# Point mutations in a minibinder against a Gilvibacter DUF4252 protein

The target is a DUF4252 domain-containing protein from Gilvibacter: MRSILLLLFLVLGFTTSAQTEDELKALAISQAKIACEATENSDYETLFDYTMPEVLELMGGRQNALTMMRDTMKNMESNGVSITSSEVIEMTGFAFEQDQYRCVIKNKVVVRMSPEQSTQSISHMFGIYNPELNRWYFIEGAQLNNEAVIGMILPDLKTALNIPPDERTMIDN

The starting binder has 66 residues: MVKIAKEIYEIEKEELTKPIAQIALGHFSKEIEKFFEKNADTDEADEEDEEKIIQKLLLVLAFSYF

Predicted complex (target, then binder):
Amino acid sequence: MRSILLLLFLVLGFTTSAQTEDELKALAISQAKIACEATENSDYETLFDYTMPEVLELMGGRQNALTMMRDTMKNMESNGVSITSSEVIEMTGFAFEQDQYRCVIKNKVVVRMSPEQSTQSISHMFGIYNPELNRWYFIEGAQLNNEAVIGMILPDLKTALNIPPDERTMIDN
Amino acid sequence: MVKIAKEIYEIEKEELTKPIAQIALGHFSKEIEKFFEKNADTDEADEEDEEKIIQKLLLVLAFSYF
Repeated sequence: MRSILLLLFLVLGFTTSAQTEDELKALAISQAKIACEATENSDYETLFDYTMPEVLELMGGRQNALTMMRDTMKNMESNGVSITSSEVIEMTGFAFEQDQYRCVIKNKVVVRMSPEQSTQSISHMFGIYNPELNRWYFIEGAQLNNEAVIGMILPDLKTALNIPPDERTMIDN
Repeated sequence: MVKIAKEIYEIEKEELTKPIAQIALGHFSKEIEKFFEKNADTDEADEEDEEKIIQKLLLVLAFSYF
């Protein structure tokens, strides 16, 4: 009886762990979609919920980061530059590395540059899971090639996840 | 911190691919270049000036989401 109960707990542990990884993948996609929708709606408070706290602190704290983001975006919008679309395409990578769950999510952003032209960018977000908050934090995947920035925010980062180069296309309006 | 800020700036000038990030960098570029002119011969600048320049460089990187 006691040995059978221990085996049942072990089996439940394995199935729960597999379910947890599927739940973590689904959560990453959902939270990346929330971040993309926030971007489309100029909801930078929600966007910064999915930004590493270390980045926000280096920007002078959450409120200073929000003020700078809002002011810069208002200036761009007054000059006819706006984000017209931001969407998650798919998860392209998922791994457990350095005692953290990590992912790569492919996304597409369209920016209206003028009345005549927009730019489409296909890019990848790099995600790190925070289990304490049940929250994924994202960074632009191209930033992993910036050693000065990574040295400040993720100094010991080692990842085998693949991050393809950005693909940019000009679109006539 | 001047050396680190300059490394970030030089990478952003050459490697940013997102149009919004490129425009944000252009918006701050005069202020950033004045900072480097003022501090051309030192690695230690006024602490407040260094912090403000680093904040702007990191804001430009945050626009890479777009």

The site is rich in methionine. Binder helix 2 rests I20 and I23 against target M76 and its neighbours, while helix 3 lies along target M59, M68 and M69. Helix 1 meets the target around A148, and binder K18 forms a salt bridge with target E140.

All structures and binding outcomes here are computational estimates, and none has been measured. Each mutant is built on, and compared with, the current lead, which is initially the starting binder.

## F28Q

For the F28Q mutant, the predicted strength of binding persists. The phenylalanine in helix 2 only grazes target T72, and glutamine makes no lasting contact, so there is apparently little to lose. The mutation is not kept.

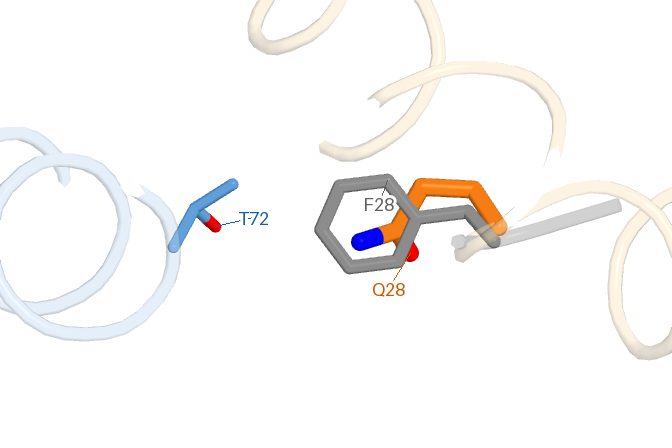
F28Q beside target T72, with the old side chain gray, the new one orange and the target's residues blue. Here and below, any dashes link polar atoms that lie close in one sampled model; the text follows the consensus of the predictions, so the two can differ.

## F66L

F66L leaves the modelled interaction undisturbed. At the binder's C-terminus, leucine retains the ring's contacts with target T39, M69 and I83, though not L47. A smaller hydrophobic group seems sufficient, but the lead keeps F66.

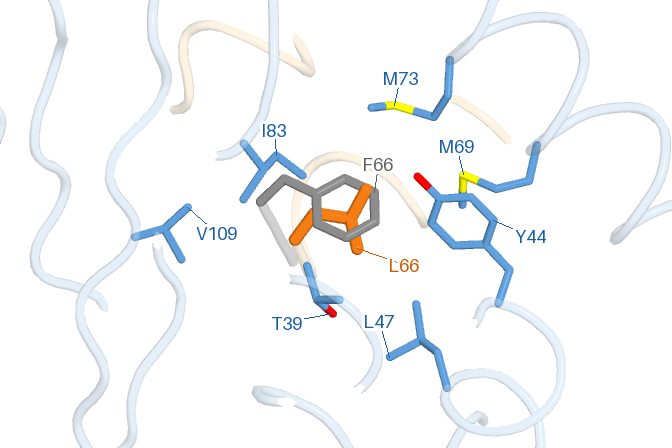
F66L among target T39, Y44, L47, M69, M73, I83 and V109.

## Q55Y

Compared with the current lead, the binder carrying Q55Y shows a loss of predicted affinity. The glutamine in helix 3 lies against target M59, G60 and M68 and hydrogen bonds to N64. The mutant cannot be placed reliably, so a poor fit of the bulky ring is only an inference. Q55 stays.

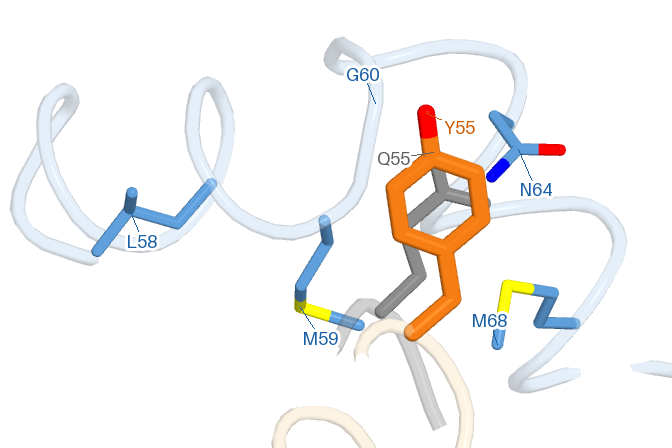
Q55Y with target L58, M59, G60, N64 and M68.

## A62G

For A62G, computed binding holds steady. The alanine in helix 3 only brushes target M69, and glycine has no consistent partner, suggesting that the methyl group contributes little. The lead is unchanged.

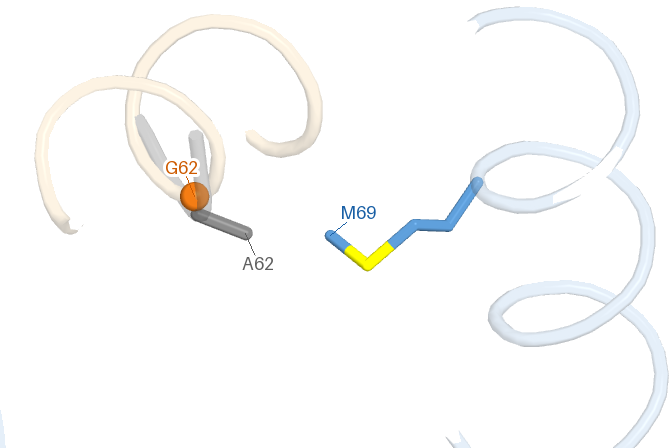
A62G next to target M69.

## L61I

With L61I, the interaction is expected to be undisturbed. Both isomers reach from helix 3 to target Q143 and V149. Binder E12 gains hydrogen bonds to target Q143 and N146 without evident benefit, and the mutation is set aside.

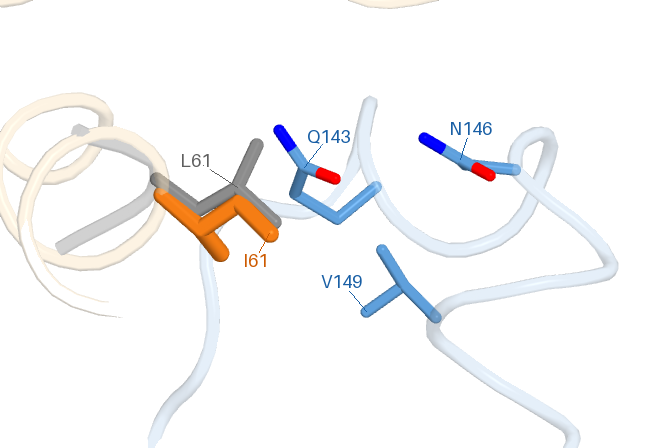
L61I with target Q143, N146 and V149.

## H27M

Relative to the current lead, H27M shows a gain in predicted affinity. The histidine in helix 2 hardly reaches target N75, whereas methionine settles against T72, N75 and M76. Its flexible, nonpolar chain probably extends the hydrophobic patch formed by binder I20 and I23. H27M is carried forward.

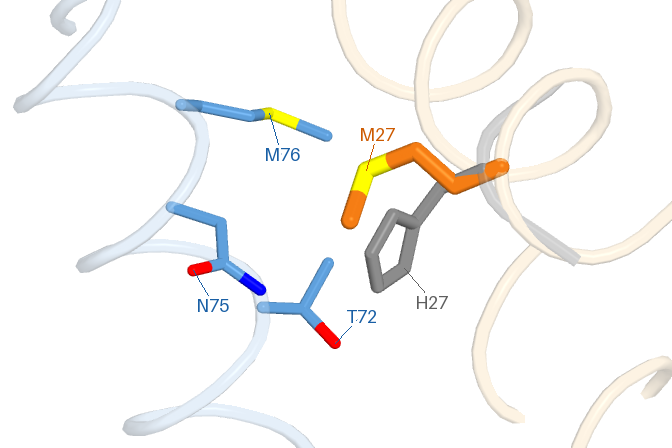
H27M with target T72, N75 and M76.

## F63K

For F63K, the predicted strength of binding shrinks sharply. The phenylalanine in helix 3 nestles among target M69, T72 and M73, and the lysine mutant yields no trustworthy bound structure. The likely cost is moving a charge out of water into largely nonpolar surroundings. The mutation is dropped.

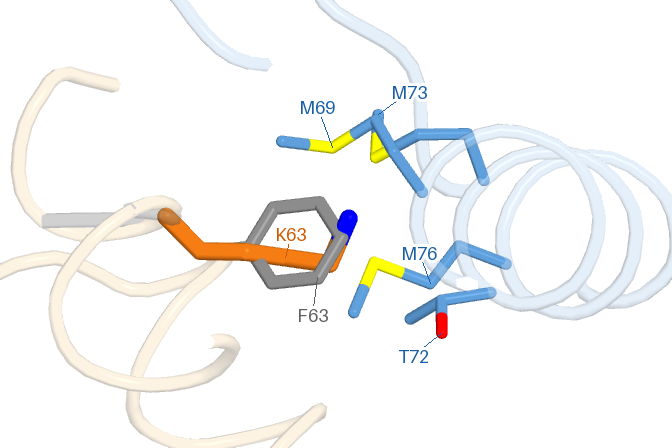
F63K among target M69, T72, M73 and M76.

## Y65W

Y65W leaves the computed interaction much as it is. In the lead, this tyrosine in the C-terminal tail leans on target F138, while tryptophan meets T51, I139 and E140 instead. Touching more residues need not mean a better interface, and the lead stays.

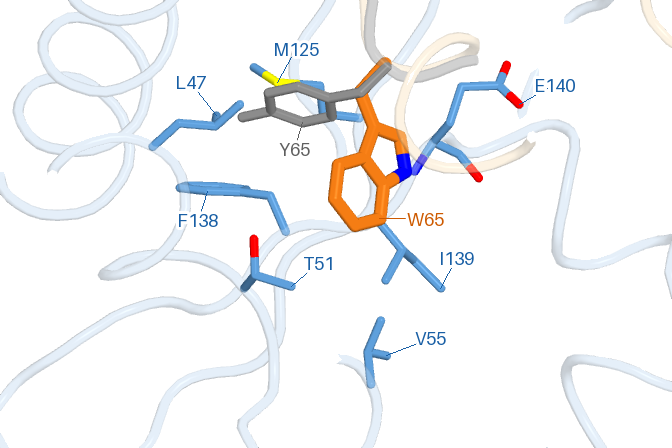
Y65W with target L47, T51, V55, M125, F138, I139 and E140.

## Y65K

Against the current lead, Y65K shows essentially no change in predicted affinity. Lysine trades firm contact with target F138 for glancing ones with N107, V109, F138 and E140. The aromatic ring appears dispensable, though lysine is not adopted.

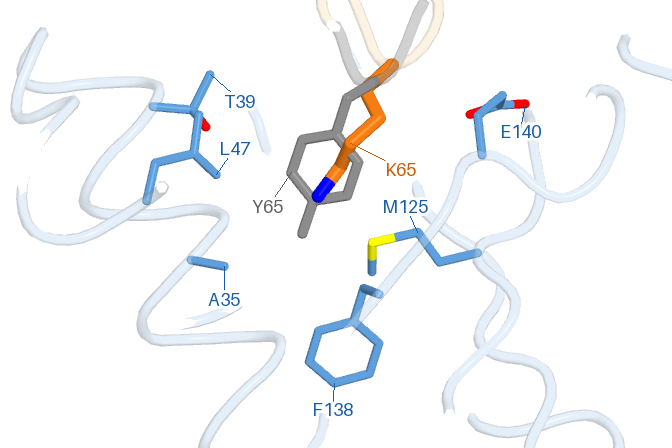
Y65K with target A35, T39, L47, M125, F138 and E140.

## I11S

For I11S, modelled binding strength persists. The isoleucine in helix 1 rests on target N146, and serine hydrogen bonds to the same residue. One kind of contact may compensate for the other. I11 is retained.

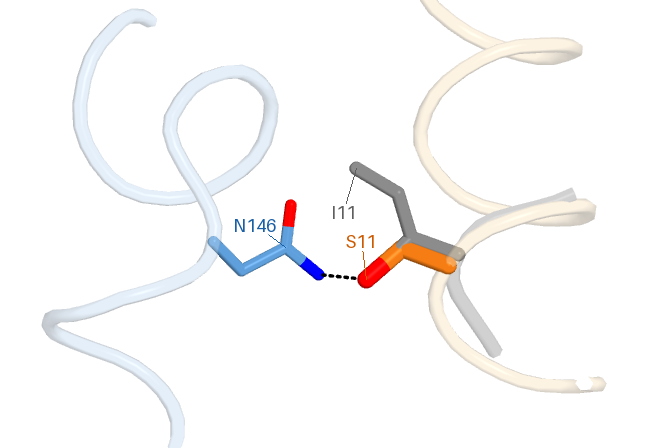
I11S beside target N146.

## Y65P

Due to Y65P, the predicted interaction is undermined. Proline leaves target F138 for M125, I139 and E140, with a backbone hydrogen bond to N107. Farther away, binder Q55 loses its hydrogen bond to target N64. Proline restricts the backbone, which may alter how the binder sits. It is not kept.

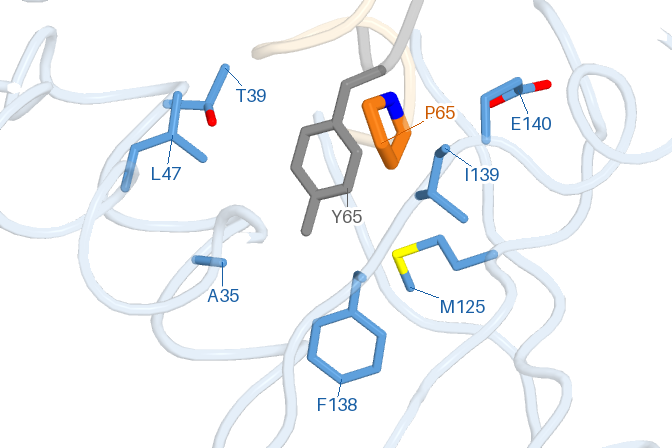
Y65P with target A35, T39, L47, M125, F138, I139 and E140.

## F63L

Compared with the current lead, the binder carrying F63L gains predicted affinity. Leucine keeps the contacts with target M69 and M73 and gives up T72, so the contacts alone do not explain the gain. Unlike lysine, it preserves the nonpolar character, and it may fit between the methionines more easily than a rigid ring. The lead becomes H27M+F63L.

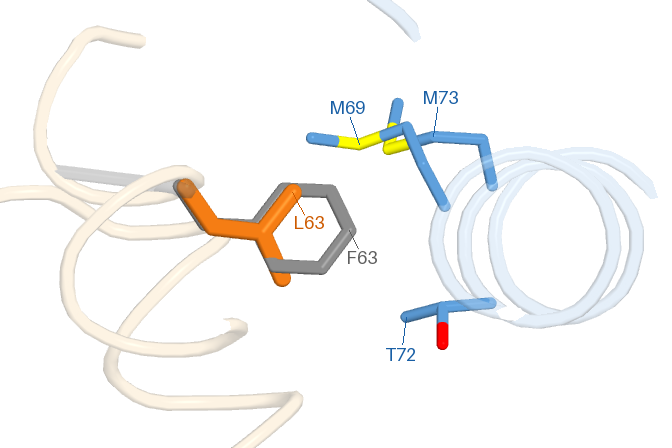
F63L with target M69, T72 and M73.

## Y65R

For Y65R, the computed strength of binding grows. Tyrosine in this lead touches target L47, M125 and F138, while arginine lies along M125 and E140. Binder K18 also gains a salt bridge to target D166.

A positive charge may suit the acidic target E140, although arginine shows no salt bridge to it. Since lysine brings no gain in the earlier lead, arginine's longer reach or flat guanidinium group may also matter. The lead is now H27M+F63L+Y65R.

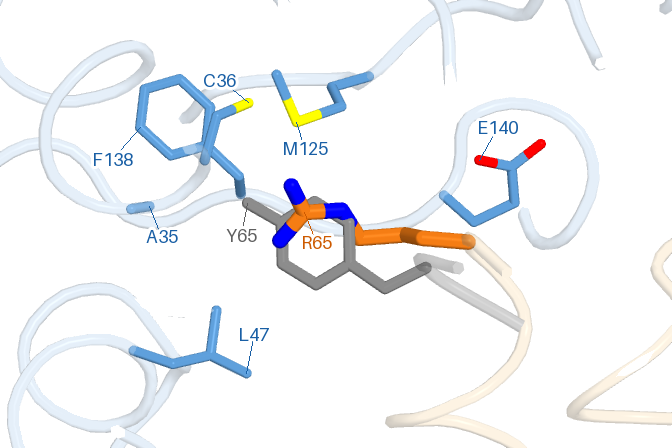
Y65R with target A35, C36, L47, M125, F138 and E140.

## I4V

With I4V, the modelled interaction is undisturbed. The isoleucine in helix 1 sits against target M152, and the shorter valine only skims A148 and M152. This contact seems to carry little weight, and I4 stays.

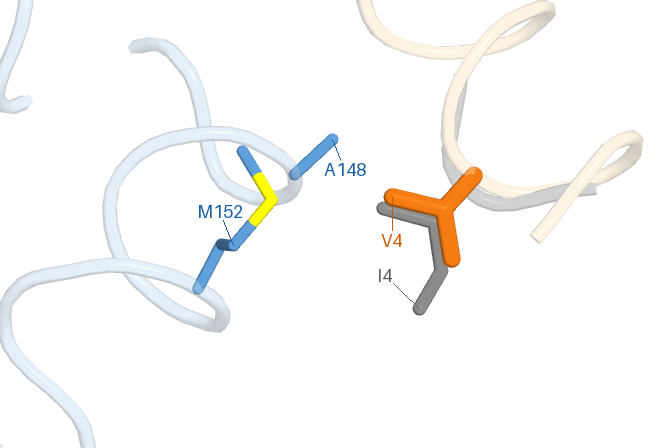
I4V near target A148 and M152.

## L63A

Relative to the current lead, L63A shows a loss of predicted affinity. Leucine presses on target M69, which alanine scarcely reaches, and binder R65 also loses contact with target M125. Although leucine outperforms phenylalanine here, a lone methyl group probably leaves the space underfilled. L63 remains.

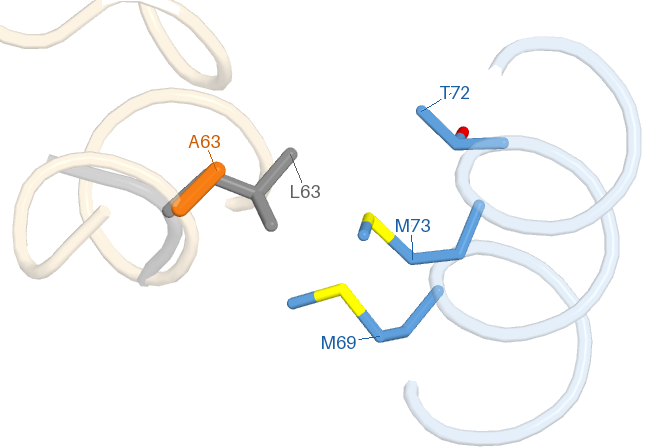
L63A with target M69, T72 and M73.

## T17N

For T17N, binding is expected to hold. In the loop before helix 2, threonine has a backbone hydrogen bond with target R168, while asparagine only grazes D166 and R168. Binder Q22 picks up a hydrogen bond to target R168, possibly offsetting the loss. The lead keeps T17.

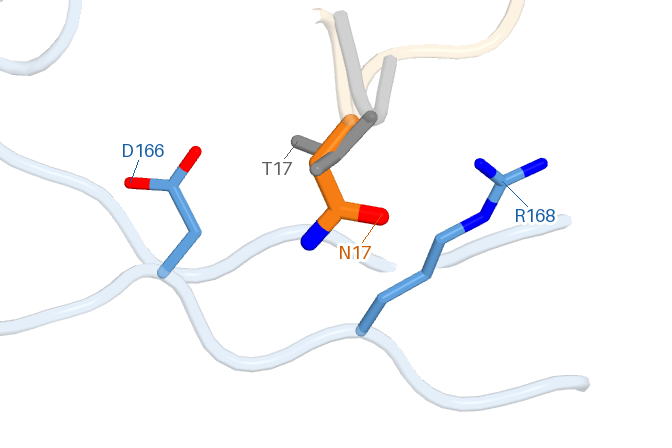
T17N near target D166 and R168.

## L61V

Due to L61V, the predicted interaction is reinforced. Valine keeps leucine's contacts with target Q143 and V149 and exchanges V55 for I139. Binder L59 now reaches target T72 and binder F66 regains target L47, while binder L58 loses target M59.

Isoleucine, also branched near the backbone, makes no clear difference in the starting binder, so valine's smaller size may be what lets helix 3 settle. L61V is carried forward.

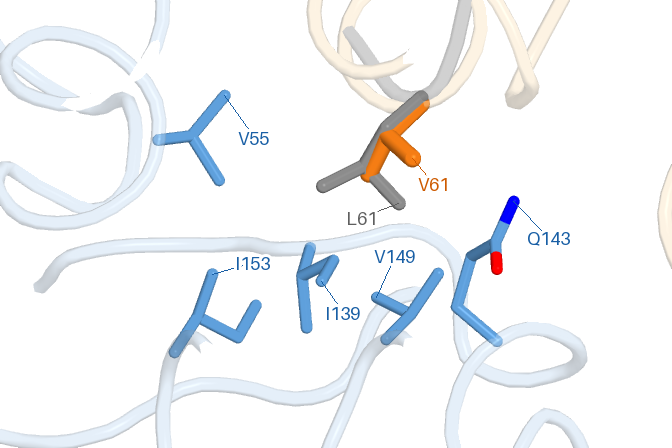
L61V with target V55, I139, Q143, V149 and I153.

## H27M+L61V+F63L+Y65R

The best design of the series combines these four mutations and is predicted to bind far better than the starting binder, with a confidently modelled interface.

Its sequence is: MVKIAKEIYEIEKEELTKPIAQIALGMFSKEIEKFFEKNADTDEADEEDEEKIIQKLLLVVALSRF

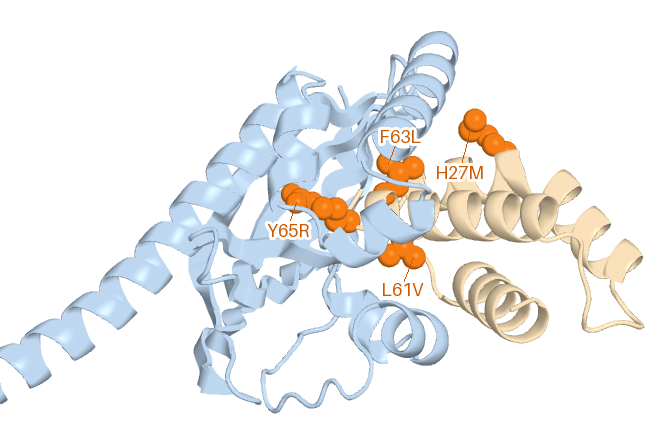
The whole final complex, with the target pale blue, the binder pale orange and the side chains of H27M+L61V+F63L+Y65R as orange spheres.

## What this target wants from a binder

The predictions favor medium-sized nonpolar side chains against the target's methionine-rich surface. Binder I20, I23, L58, L59 and F66 supply much of the packing, and leucine also serves at 66. Methionine is preferred at binder position 27, against target M76, along with leucine at 63, against target M69, and compact valine at 61, near target I139 and V149.

Around this core, the models favor polar side chains: binder K18 pairing with target E140 and D166, binder Q55 hydrogen bonding to target N64, and arginine at 65 beside target M125 and E140. Binder positions 4, 11, 17, 28 and 62 tolerate the substitutions tried.

The changes to avoid, by these predictions, are tyrosine at 55, proline at 65, alanine at 63 and, above all, lysine at 63.